Q: How does a small protein grip a surface full of acidic side chains and loops, whose polar groups are already well served by water? The target is a DUF3828 domain-containing protein: MRLVPLAASLFLALTGLANAQAYDTPQDLLEAFYEPYVSGEFYEDESPFRSAALQALYDADADSTPAGEMGALSFDPYIDGQDYELTDFVIGEPQIDGDTAIVDVDFRNFGAARHLTYDLVFEDGGWRIDDVVSTNPENQYRLSEIFAGAASIAN

The starting minibinder, 69 residues long, is: MKYEFELYYYNKNGEEVTVIYIVEFDTSKLDDKEISYKVDKIARKLFKQYKKDYPEAIEVFLRGVRAIG

A: It has to replace that water with well-placed partners. All structures and binding effects here are computed, not measured. Each variant is compared with the template, the best design so far, and residues are the binder's unless assigned to the target.

Q: Is F47S a stronger binder than the start, or a weaker one?

A: Far weaker, by prediction. F47, on the helix, rests against target Q82 and D83. Serine probably cannot fill the ring's space, and the variant finds no reliable placement.

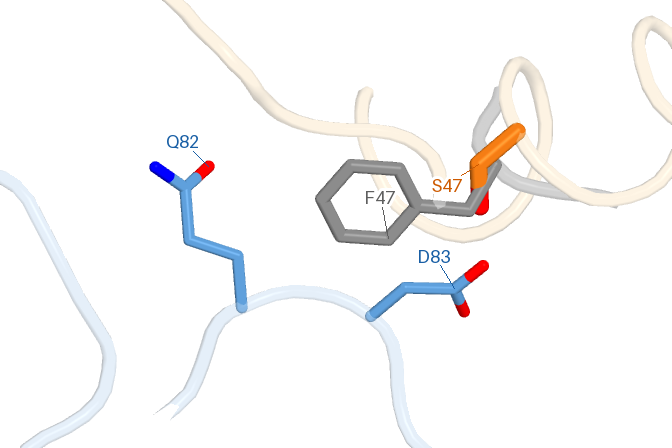
F47S laid onto the earlier pose, with the old side chain gray, the new one orange and target Q82 and D83 blue. These views use one predicted model apiece and draw its polar contacts as dashes; a bond that most other predictions lack is treated as absent in the text.

Q: How would you describe the impact of V65H?

A: Positive, the predictions say, so it becomes the template. On strand 3, valine only grazes target G68, E69 and M70. Histidine's larger ring settles against that methionine, and the pose shifts.

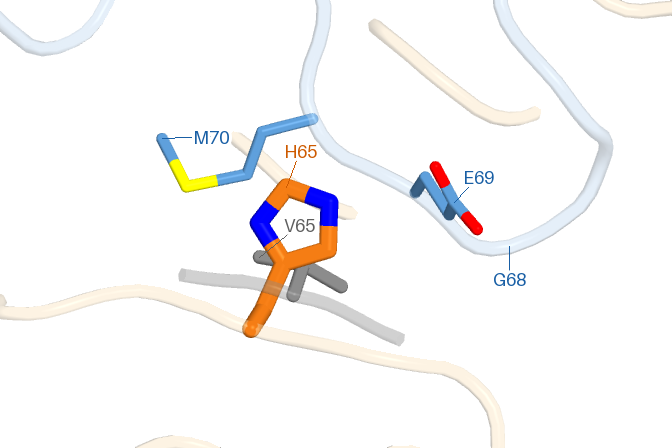
V65H beside target G68, E69 and M70.

Q: Before I order R44M, does it hurt binding?

A: Yes, predicted binding suffers badly. From the helix, R44 forms a salt bridge with target D76, hydrogen-bonds to target Y37 and leans on target F42 and Y84. In a shifted pose, methionine keeps only the phenylalanine contact, suggesting that the charged tip matters.

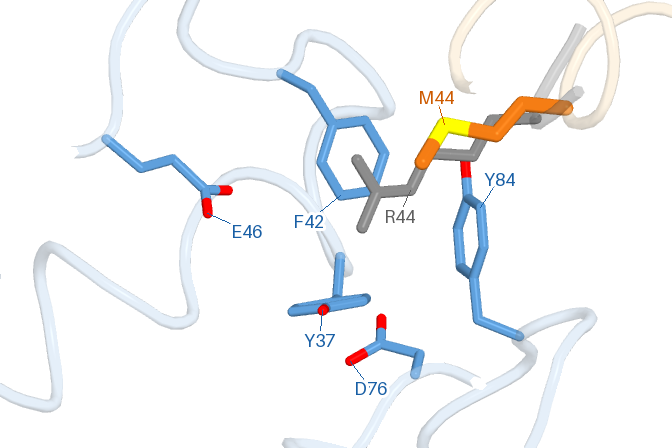
R44M among target Y37, F42, E46, D76 and Y84.

Q: Is K51R stronger or weaker than the template?

A: Weaker, as modelled. Either side chain at this helix position pairs with target D83. Some contacts elsewhere disappear, but the cause is unclear.

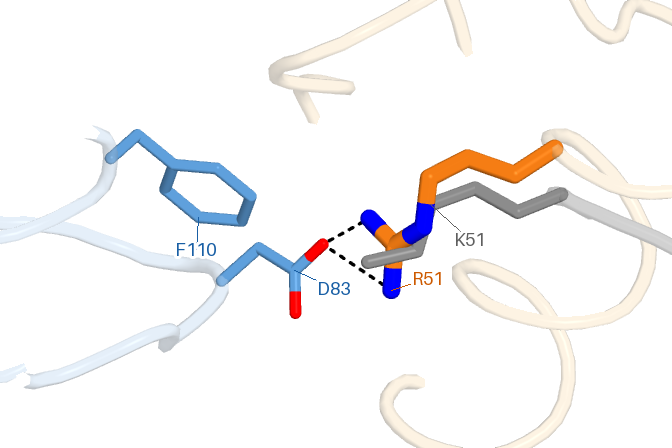
K51R near target D83 and F110.

Q: What is the impact of Y3S/L62Q?

A: Negative, as predicted. Serine gives up the tyrosine's contact from strand 1 to target G68, while position 62 on strand 3 keeps its backbone hydrogen bond to target Q82. Either mutation could be responsible.

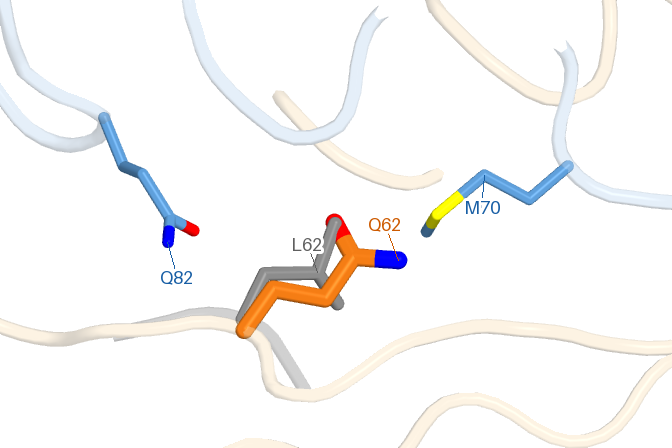
L62Q beside target M70 and Q82.

Q: Does E59R hurt?

A: Yes, computed binding falls sharply. This loop residue still lies against target F110, but now brings a positive charge near target R114, which may repel it.

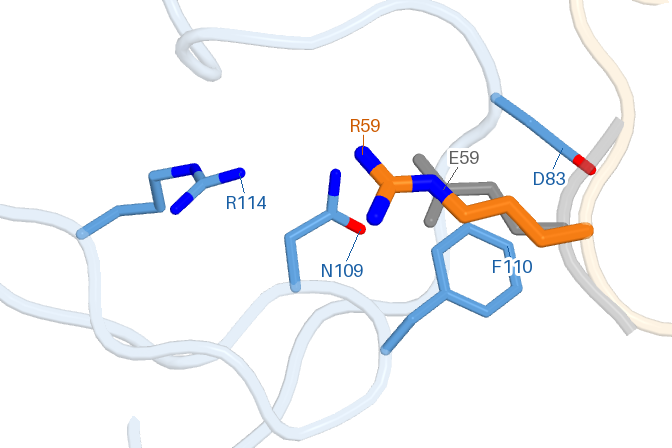
E59R with target D83, N109, F110 and R114.

Q: And E59D, stronger or weaker?

A: It is predicted to be far weaker, with no dependable pose. Aspartate keeps the charge but is a carbon shorter, so glutamate's reach toward target F110 may matter too.

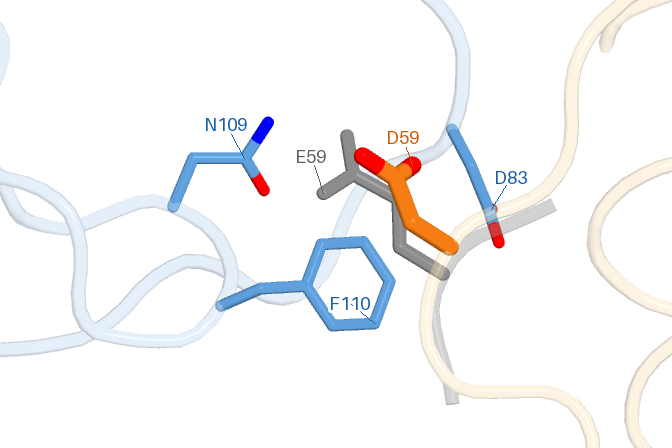
E59D with target D83, N109 and F110.

Q: How does V60F affect binding?

A: Negatively, in the model. This loop position hydrogen-bonds to target D83 through its backbone either way. Helix contacts rearrange, without clearly explaining the loss.

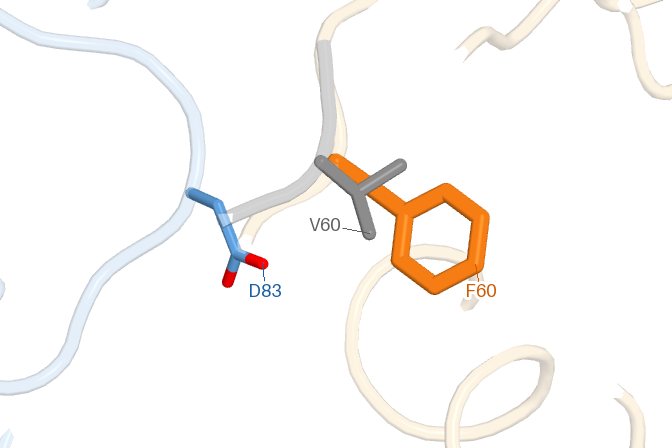
V60F beside target D83.

Q: Would V60R/R66L cost any binding?

A: Yes, a large loss is expected. In the template, V60 bonds to target D83 and R66, on strand 3, skims target G68. The variant has no trustworthy pose, and neither mutation can be blamed alone.

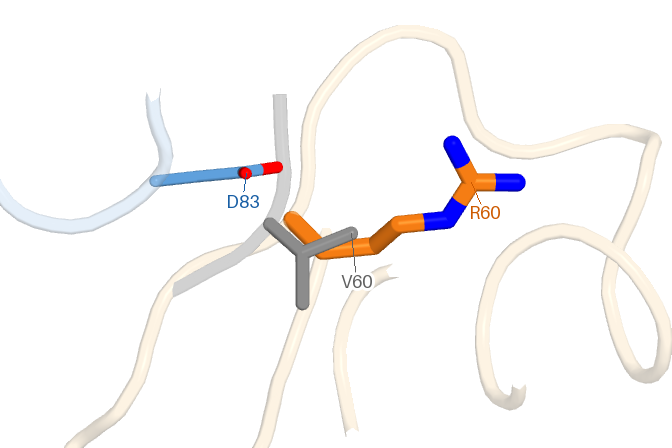
V60R laid onto the earlier pose near target D83.

Q: Which describes S36N, stronger or weaker?

A: Stronger, by prediction, and it joins V65H in the template. Serine on the helix has no lasting partner, whereas asparagine hydrogen-bonds to the backbone of target A62, T65 and G68. Its amide reaches farther and both donates and accepts, which likely suits exposed backbone where a helix turns into loop.

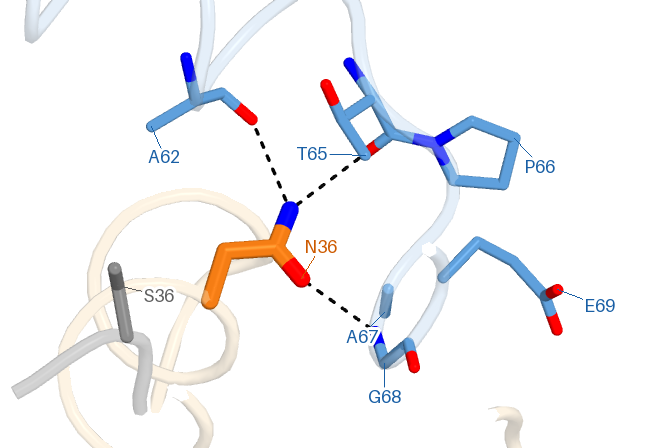
S36N beside target A62 and T65 through E69.

Q: What effect does K33D/R66Y have?

A: A strongly negative one, as computed. Helix residue K33 lies along target D59, A62 and D63; aspartate loses those contacts, perhaps repelled by the acids. Y66 lacks the backbone bond that R66 now makes with target G68. The pose shifts and N36 loses bonds too, so the mutations' shares are unknown.

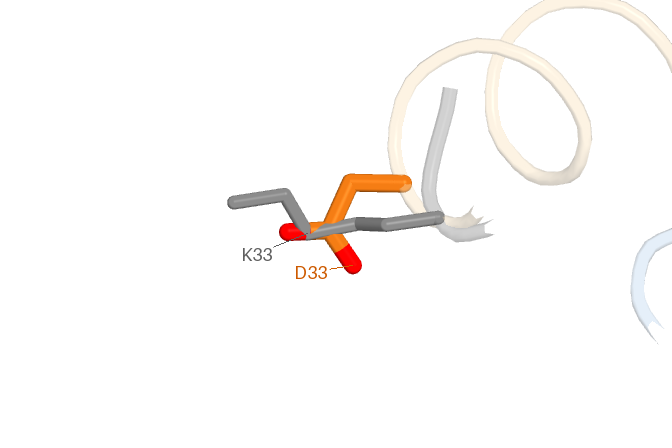
K33D, with the old binder laid onto the new pose and no target residue close enough to draw.

Q: Does H65V hurt this template?

A: Yes, predicted binding drops steeply. H65 here hydrogen-bonds to the backbone of target G68 and nestles against target E69 and M70. Valine hardly reaches them, and its side chain cannot hydrogen-bond.

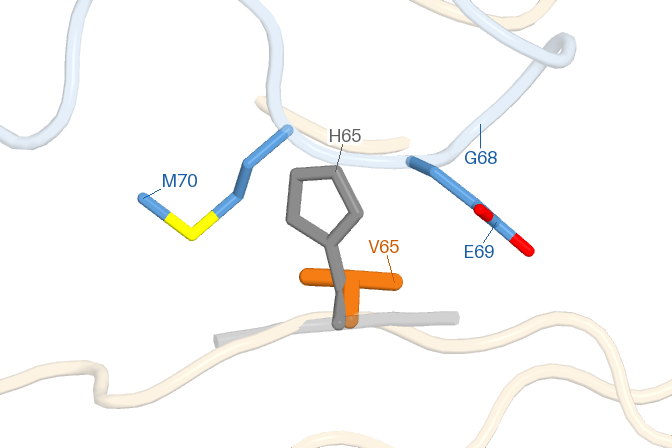
H65V beside target G68, E69 and M70.

Q: Is K48E stronger or weaker?

A: Weaker, in the predictions. Lysine on the helix only brushes target G40 and Y84, but glutamate sits near target D83, where like charges probably repel. K33 also loses its contacts.

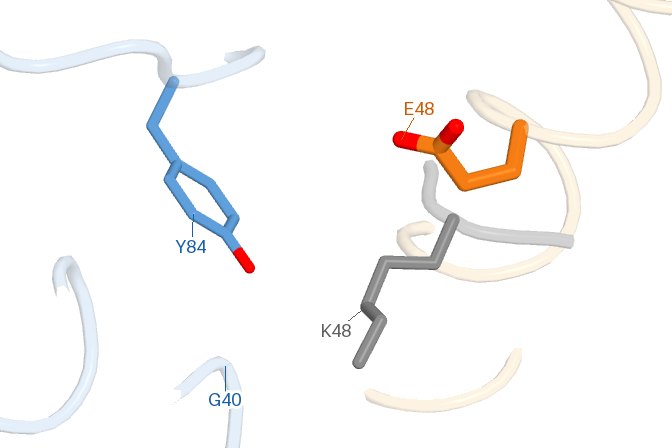
K48E near target G40 and Y84.

Q: How would you describe the impact of Y3F/D32N?

A: Positive, as modelled, and both mutations enter the template. F3 touches target G68 as tyrosine does. On the helix, D32 simply rests against target A67, while N32 hydrogen-bonds to the backbone of target A62, D63, T65 and A67. Unlike a carboxylate, an amide can donate to carbonyls. That is a plausible explanation, though neither mutation is tested alone.

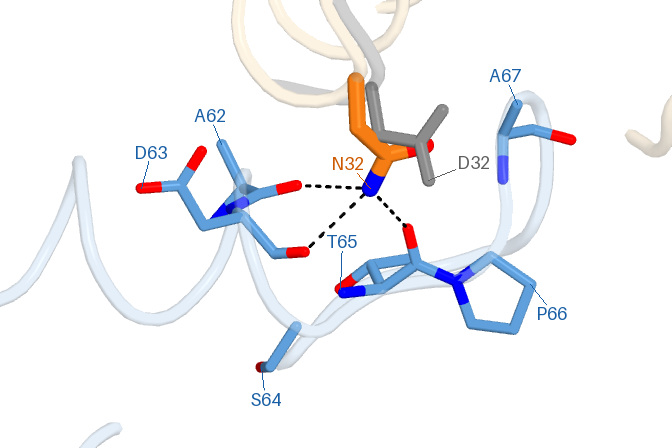
D32N beside target A62 through A67, with the old binder laid onto the new pose.

Q: With those in place, does H65V hurt?

A: Yes, the predicted loss is again large. Valine forfeits the same hydrogen bond and packing, and binder A67 loses its backbone bond to target E69. The new helix contacts apparently cannot compensate.

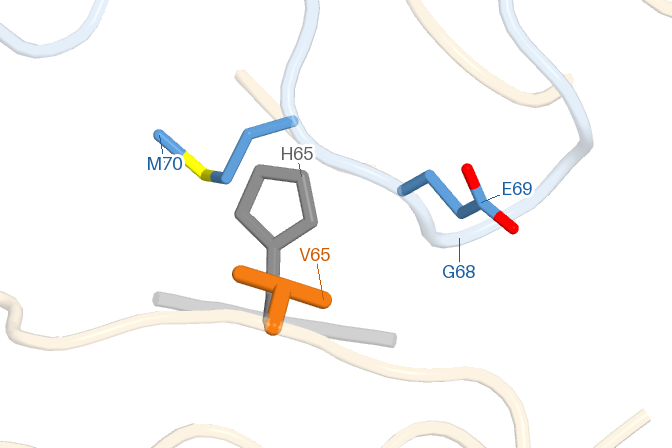
H65V in the updated template, near target G68, E69 and M70.

Q: Is L46M stronger or weaker?

A: Neither; it is expected to bind about equally. Neither side chain at this helix position steadily touches the target, and the template stays.

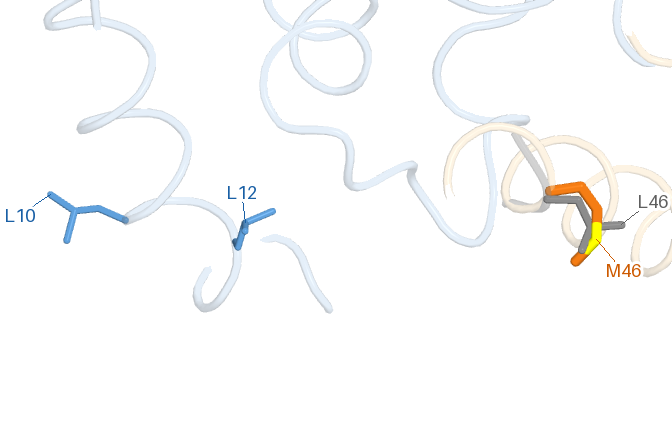
L46M with target L10 and L12.

Q: What is the impact of K45Y?

A: Negligible, by prediction. Lysine here on the helix has no regular partner, while tyrosine meets target F42 and hydrogen-bonds to target E44. Those contacts may only repay the cost of displacing water. K45 stays.

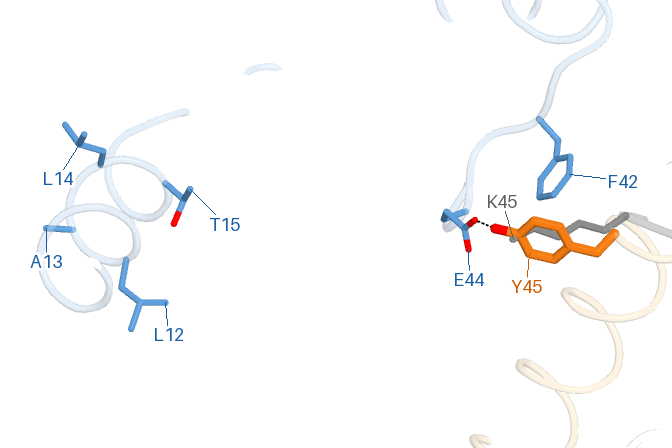
K45Y with target L12 through T15, F42 and E44.

Q: Before E16M goes on the order sheet, does it hurt?

A: No, it is computed as essentially neutral and is not kept. Neither residue at this strand 2 position holds a target contact.

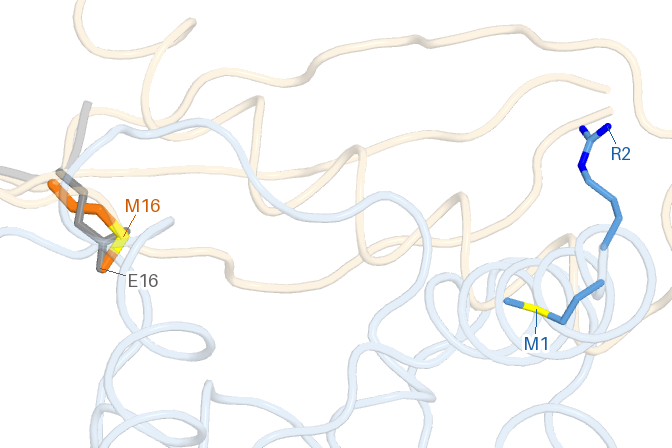
E16M with target M1 and R2.

Q: Is K45N/R66N stronger or weaker?

A: Neither, as predicted, so the template stands. N45 picks up a contact with target L14, and N66 preserves the backbone-to-backbone bond with target G68, which seems not to require arginine.

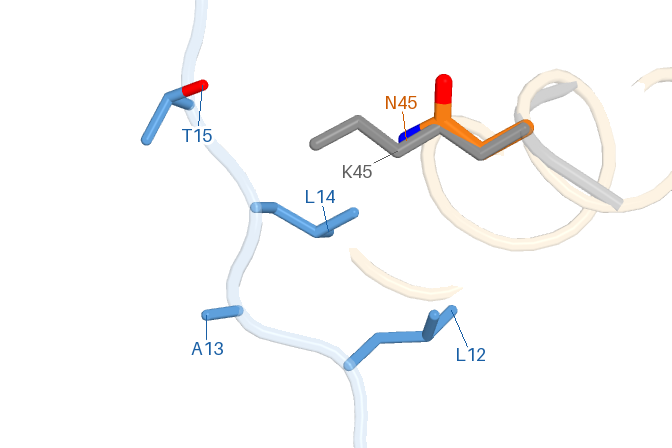
K45N beside target L12 through T15.

Q: Which design ranks best overall?

A: The one carrying Y3F/D32N/S36N/V65H, predicted to bind far better than the start, with a confidently modelled interface: MKFEFELYYYNKNGEEVTVIYIVEFDTSKLDNKEINYKVDKIARKLFKQYKKDYPEAIEVFLRGHRAIG

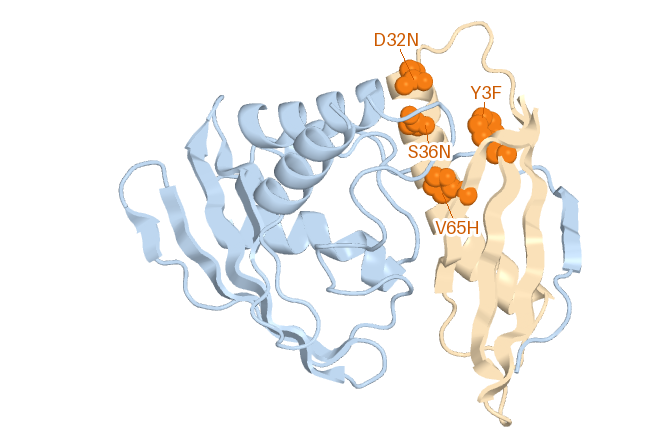
The final complex, with the target pale blue, the binder pale orange and side chains that differ from the start as orange spheres.

Q: So what does this target want from a binder?

A: The predictions favor hydrogen-bond partners for the target's backbone from A62 to G68: asparagine at binder position 36, histidine at 65, where the ring also meets target M70, and probably asparagine at 32. They favor keeping aromatic F47 against target Q82 and D83, R44 by target F42 and nearby acids, K51 paired with target D83, and E59 against target F110. Binder positions 60, 62, 66 and 67 add backbone bonds.

They disfavor valine at 65, phenylalanine at 60, and acids facing the target's own, at 48 and possibly 33. Even the charge-preserving K51R and E59D cost predicted binding, while positions 16, 45 and 46 tolerate the mutations tried without gaining from them.